Side-chain chemistry for a nanobody against a DUF4240 protein

How can a small binder grip a surface that mixes clustered negative charges, exposed backbone and greasy side chains? Each costs or repays something different when water is pushed aside. This is the problem posed by a site on a DUF4240 domain-containing protein from Bacteroidota, and the binder here is a nanobody. All structures and outcomes below are computed predictions, and none is an experimental measurement.

Target sequence: MKWYAVRRLVRDRFGKRPDLNAILYLIGINELGMIKDSFEKEEKEDLMHIAICRLFSQDGYFEYQGRDDEGWPHYTTIKPFPKSNLKEQEELIKKRVVQYFEDERLIGE

Starting nanobody: QVQLVESGGGLVQAGGSLRLSCAASGSPLSTFYTGWYRQAPGKQRELVAAITASGRTLYADSVKGRFTLSRDNAKNTVYLQMNSLKPEDTAVYYCNVQDWDQYWGQGTQVTVSS

Modelled complex:
Amino acid sequence: MKWYAVRRLVRDRFGKRPDLNAILYLIGINELGMIKDSFEKEEKEDLMHIAICRLFSQDGYFEYQGRDDEGWPHYTTIKPFPKSNLKEQEELIKKRVVQYFEDERLIGE
Amino acid sequence: QVQLVESGGGLVQAGGSLRLSCAASGSPLSTFYTGWYRQAPGKQRELVAAITASGRTLYADSVKGRFTLSRDNAKNTVYLQMNSLKPEDTAVYYCNVQDWDQYWGQGTQVTVSS
Repeated sequence: MKWYAVRRLVRDRFGKRPDLNAILYLIGINELGMIKDSFEKEEKEDLMHIAICRLFSQDGYFEYQGRDDEGWPHYTTIKPFPKSNLKEQEELIKKRVVQYFEDERLIGE
Repeated sequence: QVQLVESGGGLVQAGGSLRLSCAASGSPLSTFYTGWYRQAPGKQRELVAAITASGRTLYADSVKGRFTLSRDNAKNTVYLQMNSLKPEDTAVYYCNVQDWDQYWGQGTQVTVSS
């Protein structure tokens, strides 16, 4: 239910329905907090990784360590994720994305 | 799917140097966030240094200026050059890839004598 509110918000801002990776990329950009015209392939990988770290840090899987000299956030590994298949992983990520948008006040309660 | 093997640890006198290696197989390290952690007896594991897929690095304050992290993509290996070693650097050093499944090496002991 709330997942579709997130997708609708992103669609309304960017003109098409995003997949999960596109939403993770946008979360990573939001956490980075700088305006850039484009990112290199490896930088996009880093932004999606930053998003995952941010989404799961409140549950104690990662801990924020600060920003490097270029302003990019870094996280340390604290504990392993429970073993899960790709579908289970995707569902957990979607739940955390909804929580992130609620915490950032981008969608309603 | 990623296997990590650390090497280069040992016994060294204070003020000395060591170079640790973490060789990876399975997937390119250039696609991952890779880090060195250390754990001394009775202490929690702590981050020492990390390198991103894009090549950006972060160092713990306690090692800045003494340790240098680099990556050789052709050898699929990350290196930790440790200079001006102190007894408080004594620990088991672990290589880690931050991924959903998280990959750790077996660890390599570094012992710095006074």

Residues are numbered sequentially along each chain, with no antibody numbering scheme. At the start, the nanobody's CDR2 loop faces the target's acidic Glu42, Glu43 and Asp46. Its CDR1 lies by target His49 and His74, and its CDR3 runs from target Thr77 toward Phe56, Phe81 and Ile93. Substitutions are always in the nanobody, and each design is compared with its parent, the best sequence so far.

1. Problem: What does A53M/R56Y, in CDR2, do to the starting design? Solution: Predicted binding is greatly reduced, and no reliable pose emerges. In the parent, Ala53 hydrogen-bonds through its backbone to target Asp46, while Arg56 forms salt bridges with target Glu43 and Glu70. Methionine keeps the backbone group but tyrosine has no positive charge, so the lost bridges are a plausible cause, though the substitutions are not separated.

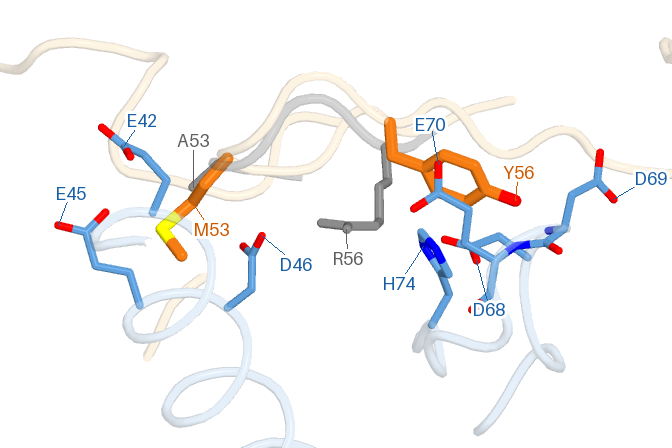
A53M/R56Y laid onto the parent's pose near target Glu42, Asp46 and Glu70, with old side chains gray, new ones orange and target residues blue. Only one of the repeated predictions is pictured each time, with dashes for its possible hydrogen bonds; the text follows the consensus of the predictions, so the two can differ.

2. Problem: How does T52N/L58N, with asparagine at both CDR2 positions, fare? Solution: Predicted affinity is far lower, with no dependable placement on the target. The parent's Thr52 hydrogen-bonds to target Asp46, and its Leu58 rests against target Asp68 and His74. An amide may miss the geometry of the threonine hydroxyl, and it replaces leucine's nonpolar surface poorly.

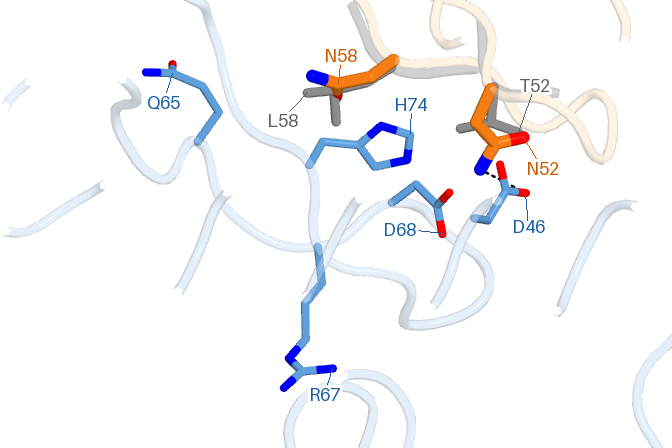
T52N/L58N beside target Asp46, Asp68 and His74.

3. Problem: What follows from T31H/Y33A in CDR1? Solution: Predicted binding is sharply reduced, and the complex cannot be modelled with confidence. The nanobody's Thr31 only grazes target Glu45, but its Tyr33 lies against target His49 and His74 and hydrogen-bonds to the latter. Alanine cannot cover the histidines as a ring does, which makes it the likelier culprit.

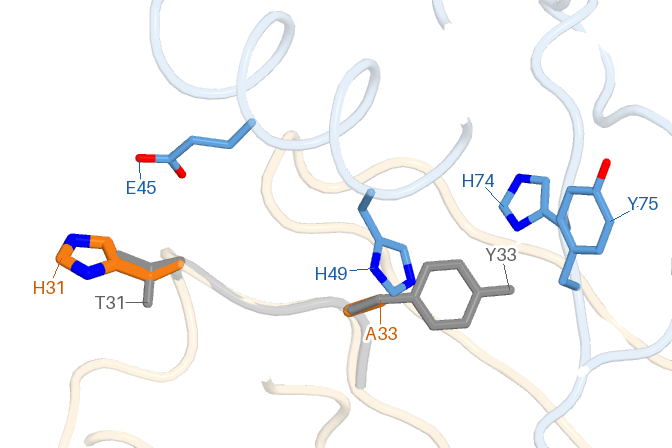
T31H/Y33A laid onto the parent's pose by target Glu45, His49 and His74.

4. Problem: And A53S/L58S, which brings serines into CDR2? Solution: Again predicted affinity is much lower and the pose uncertain. The backbone bond from nanobody position 53 to target Asp46 needs no side-chain hydroxyl. At nanobody position 58, serine is probably too short and polar to replace leucine against target Asp68 and His74.

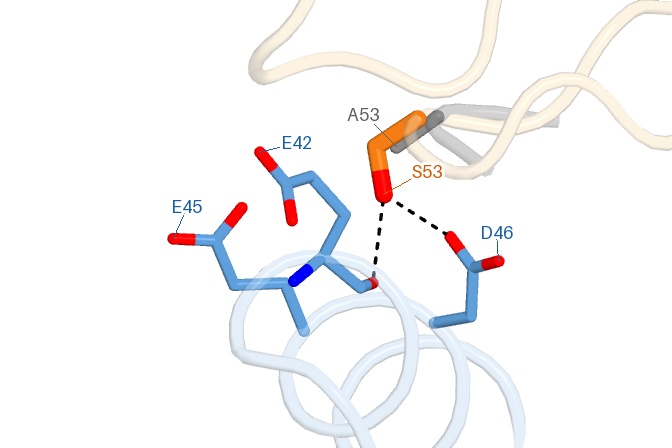
A53S beside target Glu42, Glu45 and Asp46.

5. Problem: What is the effect of R56F/Q102E, spanning CDR2 and CDR3? Solution: Predicted binding is heavily reduced, leaving no trustworthy pose. Phenylalanine might imitate the contact of the parent's Arg56 with target Trp72, but not its salt bridges. The parent's Gln102, which touches target Thr77, meanwhile becomes an acid. Both substitutions make the binder more negative, which likely suits this acidic site badly.

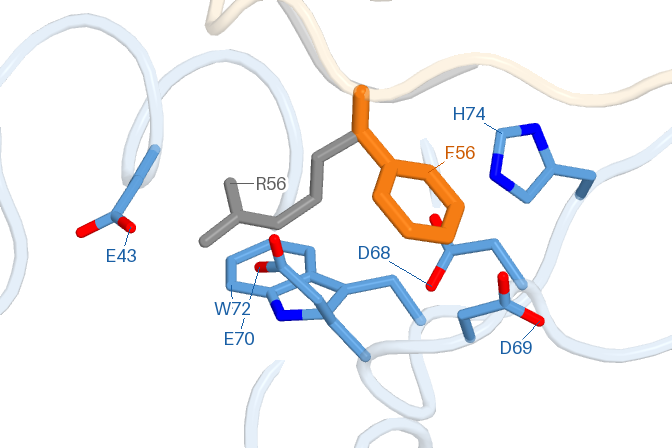
R56F laid onto the parent's pose among target Glu43, Glu70 and Trp72.

6. Problem: What does W100I, in CDR3, do on its own? Solution: Predicted binding is improved, and this design becomes the parent. The nanobody's Trp100 sat against target Phe56, Phe81, Gln89 and Ile93. Isoleucine keeps all but Phe56 and reaches target Ile52. Nearby, nanobody Gln98 gains contact with target Cys53, and nanobody Asp101 hydrogen-bonds to target Gln89. A compact hydrophobic side chain seems to let the loop settle better into this greasy patch.

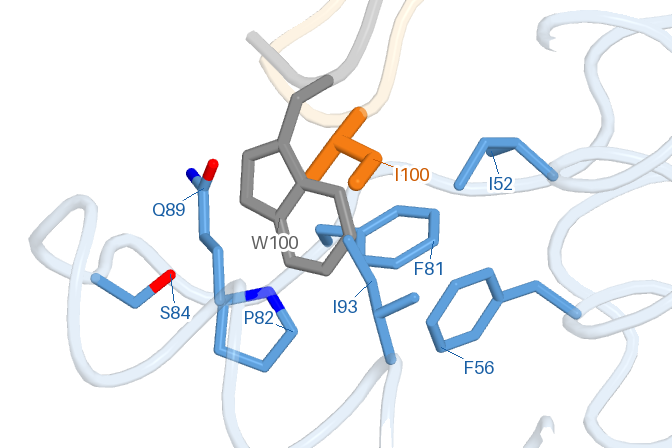
W100I among target Ile52, Phe56, Phe81, Gln89 and Ile93.

7. Problem: How does S30N/Y33Q, in CDR1, compare with the new parent? Solution: Predicted affinity is far lower. Nanobody Asn30 hydrogen-bonds to target Glu42, which serine only brushed. Nanobody Gln33 still touches target His49 and bonds to the backbone of target Tyr75, but loses the tyrosine's hold on target His74. In CDR2, Arg56 and Leu58 lose packing against target Glu70 and Asp68, respectively. New hydrogen bonds apparently do not repay the lost packing.

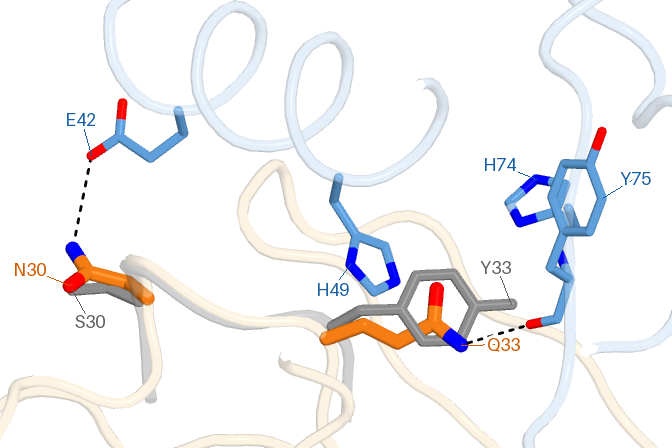
S30N/Y33Q near target Glu42, His49, His74 and Tyr75.

8. Problem: What happens with Y33V/S54N, across CDR1 and CDR2? Solution: No convincing pose is found, and predicted binding is greatly reduced. Valine is hydrophobic but lacks the reach of the parent's Tyr33 toward the target histidines. The parent's Ser54 fits against target Glu42 and Glu43 and bonds to target Asp46 through both backbone and hydroxyl, a close arrangement that asparagine may disturb.

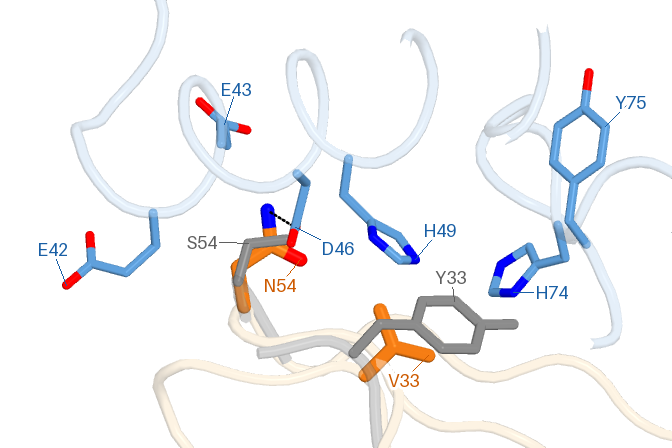
Y33V/S54N beside target Glu43, Asp46, His49 and His74.

9. Problem: Where does A53G/S54D, in CDR2, lead? Solution: It leads to much lower predicted affinity and an unresolved pose. Both nanobody positions bond to target Asp46 in the parent. Aspartate would put a negative charge against that residue and target Glu42 and Glu43, so repulsion is a reasonable inference. Glycine may also loosen the loop.

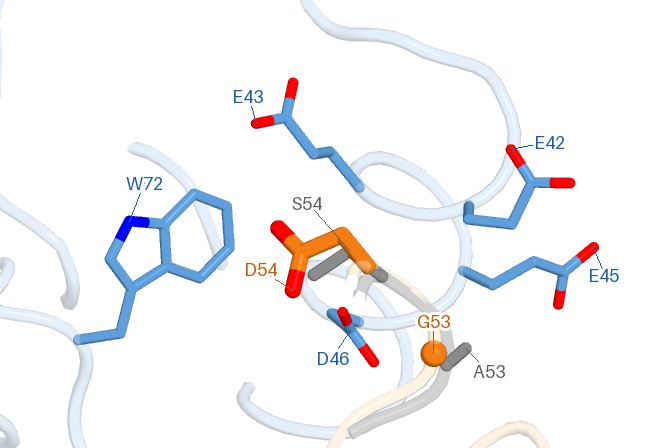
A53G/S54D laid onto the parent's pose by target Glu42, Glu43 and Asp46.

10. Problem: What comes of T31L/R56K, in CDR1 and CDR2? Solution: Predicted binding is severely reduced, with no reliable docking. Lysine keeps the charge of the nanobody's Arg56, but lacks the broad, flat guanidinium group that can span target Glu43 and Glu70 beside Trp72. Charge alone may not be enough, although leucine in place of the nanobody's Thr31, near target Glu45, could also be responsible.

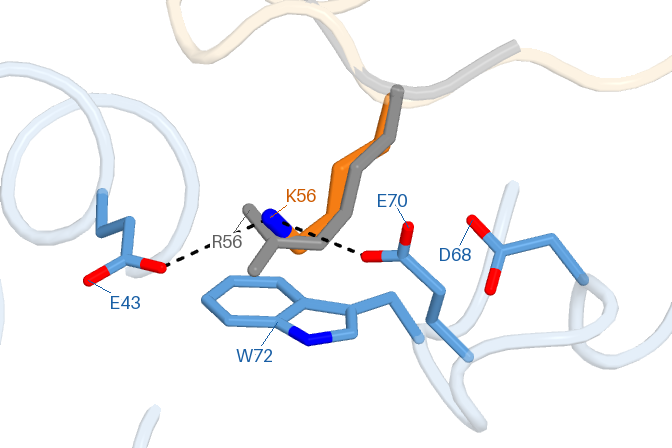
R56K among target Glu43, Glu70 and Trp72.

11. Problem: How does T52K/Q98L, in CDR2 and CDR3, fare? Solution: Predicted affinity is far lower, and the binder's position is uncertain. The parent's Gln98 hydrogen-bonds to target His49, Thr77 and the Tyr75 backbone, which leucine's side chain cannot do. Lysine at nanobody position 52 complements target Asp46 in charge, but may be too long for the space threonine occupies.

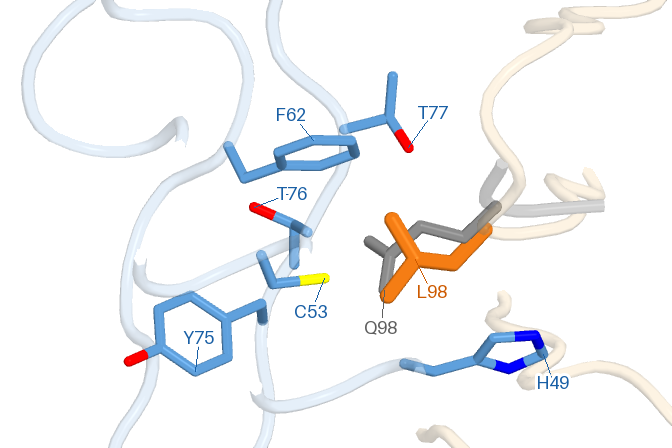
Q98L among target His49, Phe62, Tyr75 and Thr77.

12. Problem: What does T52F/L58D do in CDR2? Solution: Predicted binding is strongly reduced, and no credible pose remains. Phenylalanine removes the hydroxyl that nanobody Thr52 offers target Asp46 and adds bulk. Aspartate replaces nanobody Leu58 with a like charge next to target Asp68. Either could explain the loss.

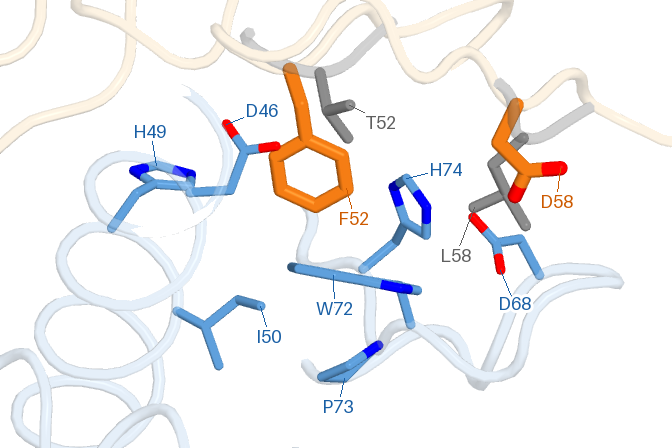
T52F/L58D near target Asp46, Asp68 and His74.

13. Problem: What is the result of A53I/D101P, in CDR2 and CDR3? Solution: Predicted affinity is higher, so both substitutions are carried forward. Nanobody Ile53 keeps the backbone bond to target Asp46 and adds packing against target Glu42 and Glu45, presumably along their carbon stems. Nanobody Pro101 gives up aspartate's bond to target Gln89, but the backbone of nanobody Ile100 now bonds there. The nanobody's Tyr33 trades target His74 for contact with Asp46. Added packing, a stiffer loop or one less acid could each contribute.

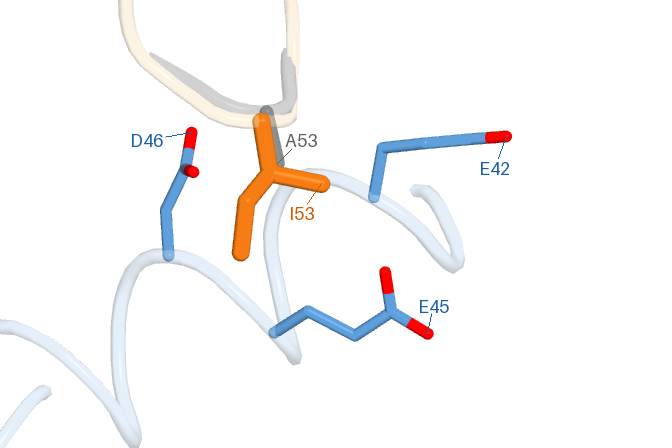
A53I beside target Glu42, Glu45 and Asp46.

14. Problem: How does T52S/Q102S, in CDR2 and CDR3, compare with this parent? Solution: Predicted binding is improved, and the design becomes the parent. Nanobody Ser52 preserves the hydrogen bond to target Asp46, and nanobody Leu58 gains contact with target Arg67. Yet the nanobody's Gln102 had been touching target Thr77 and Pro80 and bonding to the backbone of target Lys79 and Phe81, whereas serine only skims target Phe62 and Thr77. The contacts do not readily explain the gain.

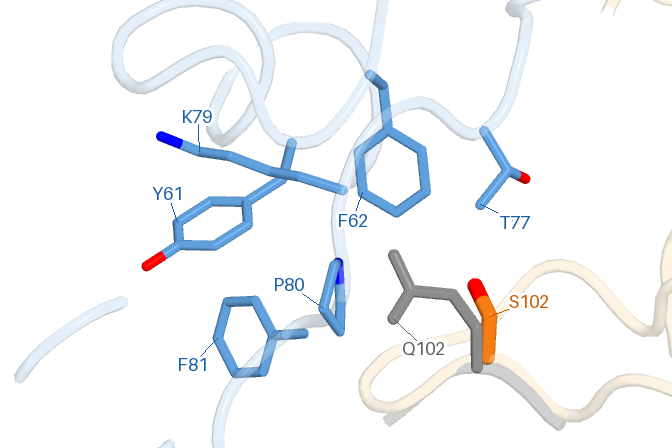
Q102S near target Phe62, Thr77, Lys79 and Phe81.

15. Problem: What follows from N96S/I100E in CDR3? Solution: Predicted affinity is much lower. The parent's Asn96 bonds to target Thr77, and its Ile100 now nestles among target Ile52, Phe56, Phe62, Phe81 and Ile93. Neither replacement holds a lasting contact, and the nanobody's framework Tyr37 also lets go of target Thr77. Burying a carboxylate in that hydrophobic patch would be costly, and serine may fall short of the threonine.

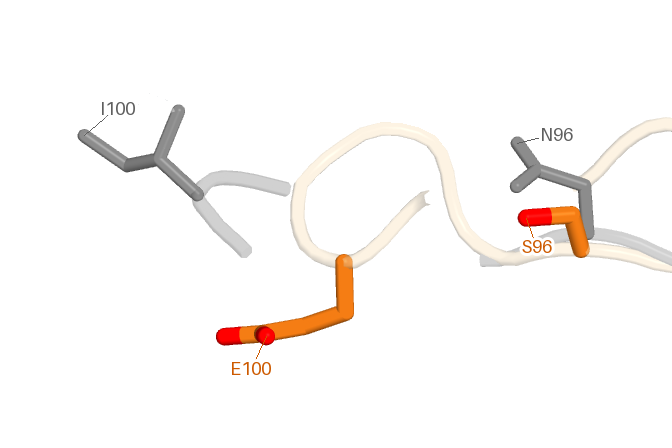
N96S/I100E, with the parent laid onto the new pose and no target residue drawn.

16. Problem: What does L58F/I100L, in CDR2 and CDR3, change? Solution: Predicted binding is essentially unchanged, and the parent stays. Nanobody Phe58 keeps leucine's contacts with target Arg67, Asp68 and His74 and extends to Gln65 and Gly66. Nanobody Leu100 remains in the hydrophobic patch and keeps its backbone bond to target Gln89, but no longer packs against that residue or target Ile93. Both may be tolerated, or their effects may cancel.

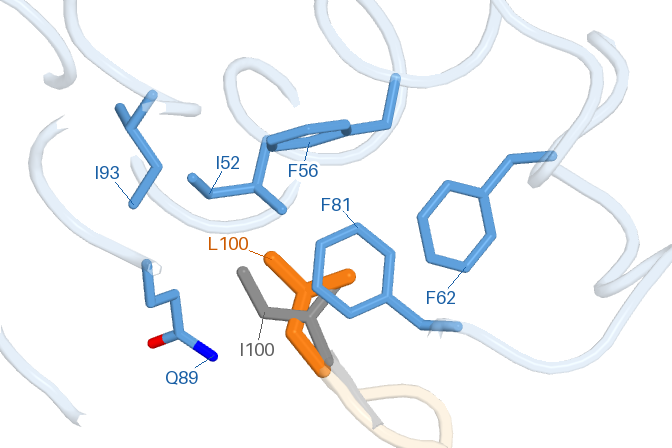
I100L among target Ile52, Phe56, Phe62, Phe81 and Ile93.

17. Problem: How does I53F/T57Y, in CDR2, fare? Solution: Predicted affinity is lower. Nanobody Phe53 keeps the backbone bond to target Asp46 and the contact with Glu45, but leaves Glu42 to lean on Asp46 and His49. Nanobody position 57 only grazes target Asp68 as either threonine or tyrosine. The ring at 53 may fit the helix less well than isoleucine, though an indirect effect of the tyrosine is possible.

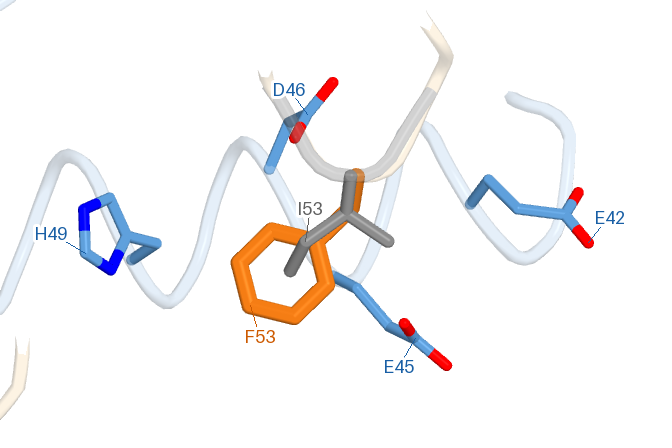
I53F beside target Glu42, Glu45, Asp46 and His49.

18. Problem: What does L58F do alone? Solution: Predicted binding is about unchanged, so the parent is retained. The ring again adds target Gln65 and Gly66, while nanobody Leu47 loses its own contact with Gln65. Broader coverage brings no evident gain. This also suggests that I100L was roughly neutral in design 16.

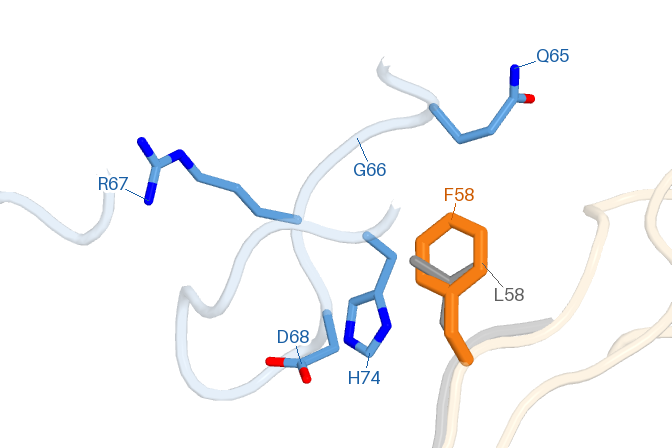
L58F against target Gln65, Gly66, Arg67, Asp68 and His74.

The best sequence overall is design 14, which carries T52S/A53I/W100I/D101P/Q102S. Its predicted affinity is far higher than that of the starting nanobody, and its interface is modelled with confidence.

Final nanobody: QVQLVESGGGLVQAGGSLRLSCAASGSPLSTFYTGWYRQAPGKQRELVAAISISGRTLYADSVKGRFTLSRDNAKNTVYLQMNSLKPEDTAVYYCNVQDIPSYWGQGTQVTVSS

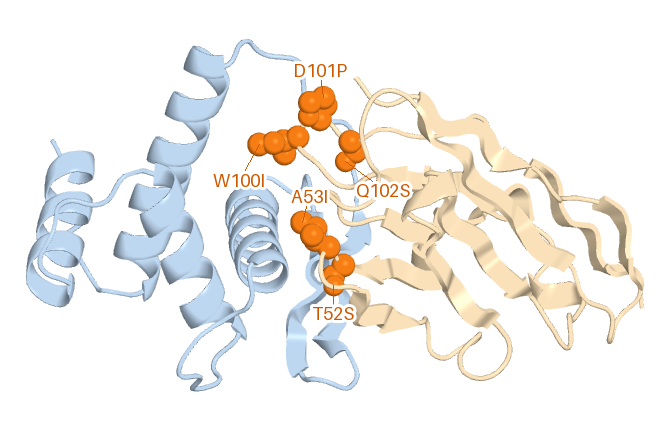
The whole final complex, with the target pale blue, the nanobody pale orange and side chains that differ from the start as orange spheres.

What does this target want? Most substitutions came in pairs, so the lessons for single positions are largely inferences. At the target's acidic helix, the predictions favor a small hydroxyl side chain at nanobody positions 52 and 54 to bond with target Asp46, with isoleucine between them. They favor arginine at nanobody position 56, bridging target Glu43 and Glu70, tyrosine at 33 against target His49, and leucine or phenylalanine at 58 over target His74.

Along the target strand bearing Tyr75 and Thr77, the favored designs keep the hydrogen bonds of nanobody Tyr37, Asn96 and Gln98. The best-isolated lesson is at nanobody position 100, where isoleucine is predicted to suit the patch around target Ile52 and Phe81 better than tryptophan, and leucine appears tolerated. Proline and serine follow it in the favored loop, with little contact of their own.

The predictions argue against new acids facing the target's carboxylates or its hydrophobic patch, larger side chains at nanobody positions 52 and 54, small polar ones at 58, and giving up the nanobody's Tyr33 or Arg56.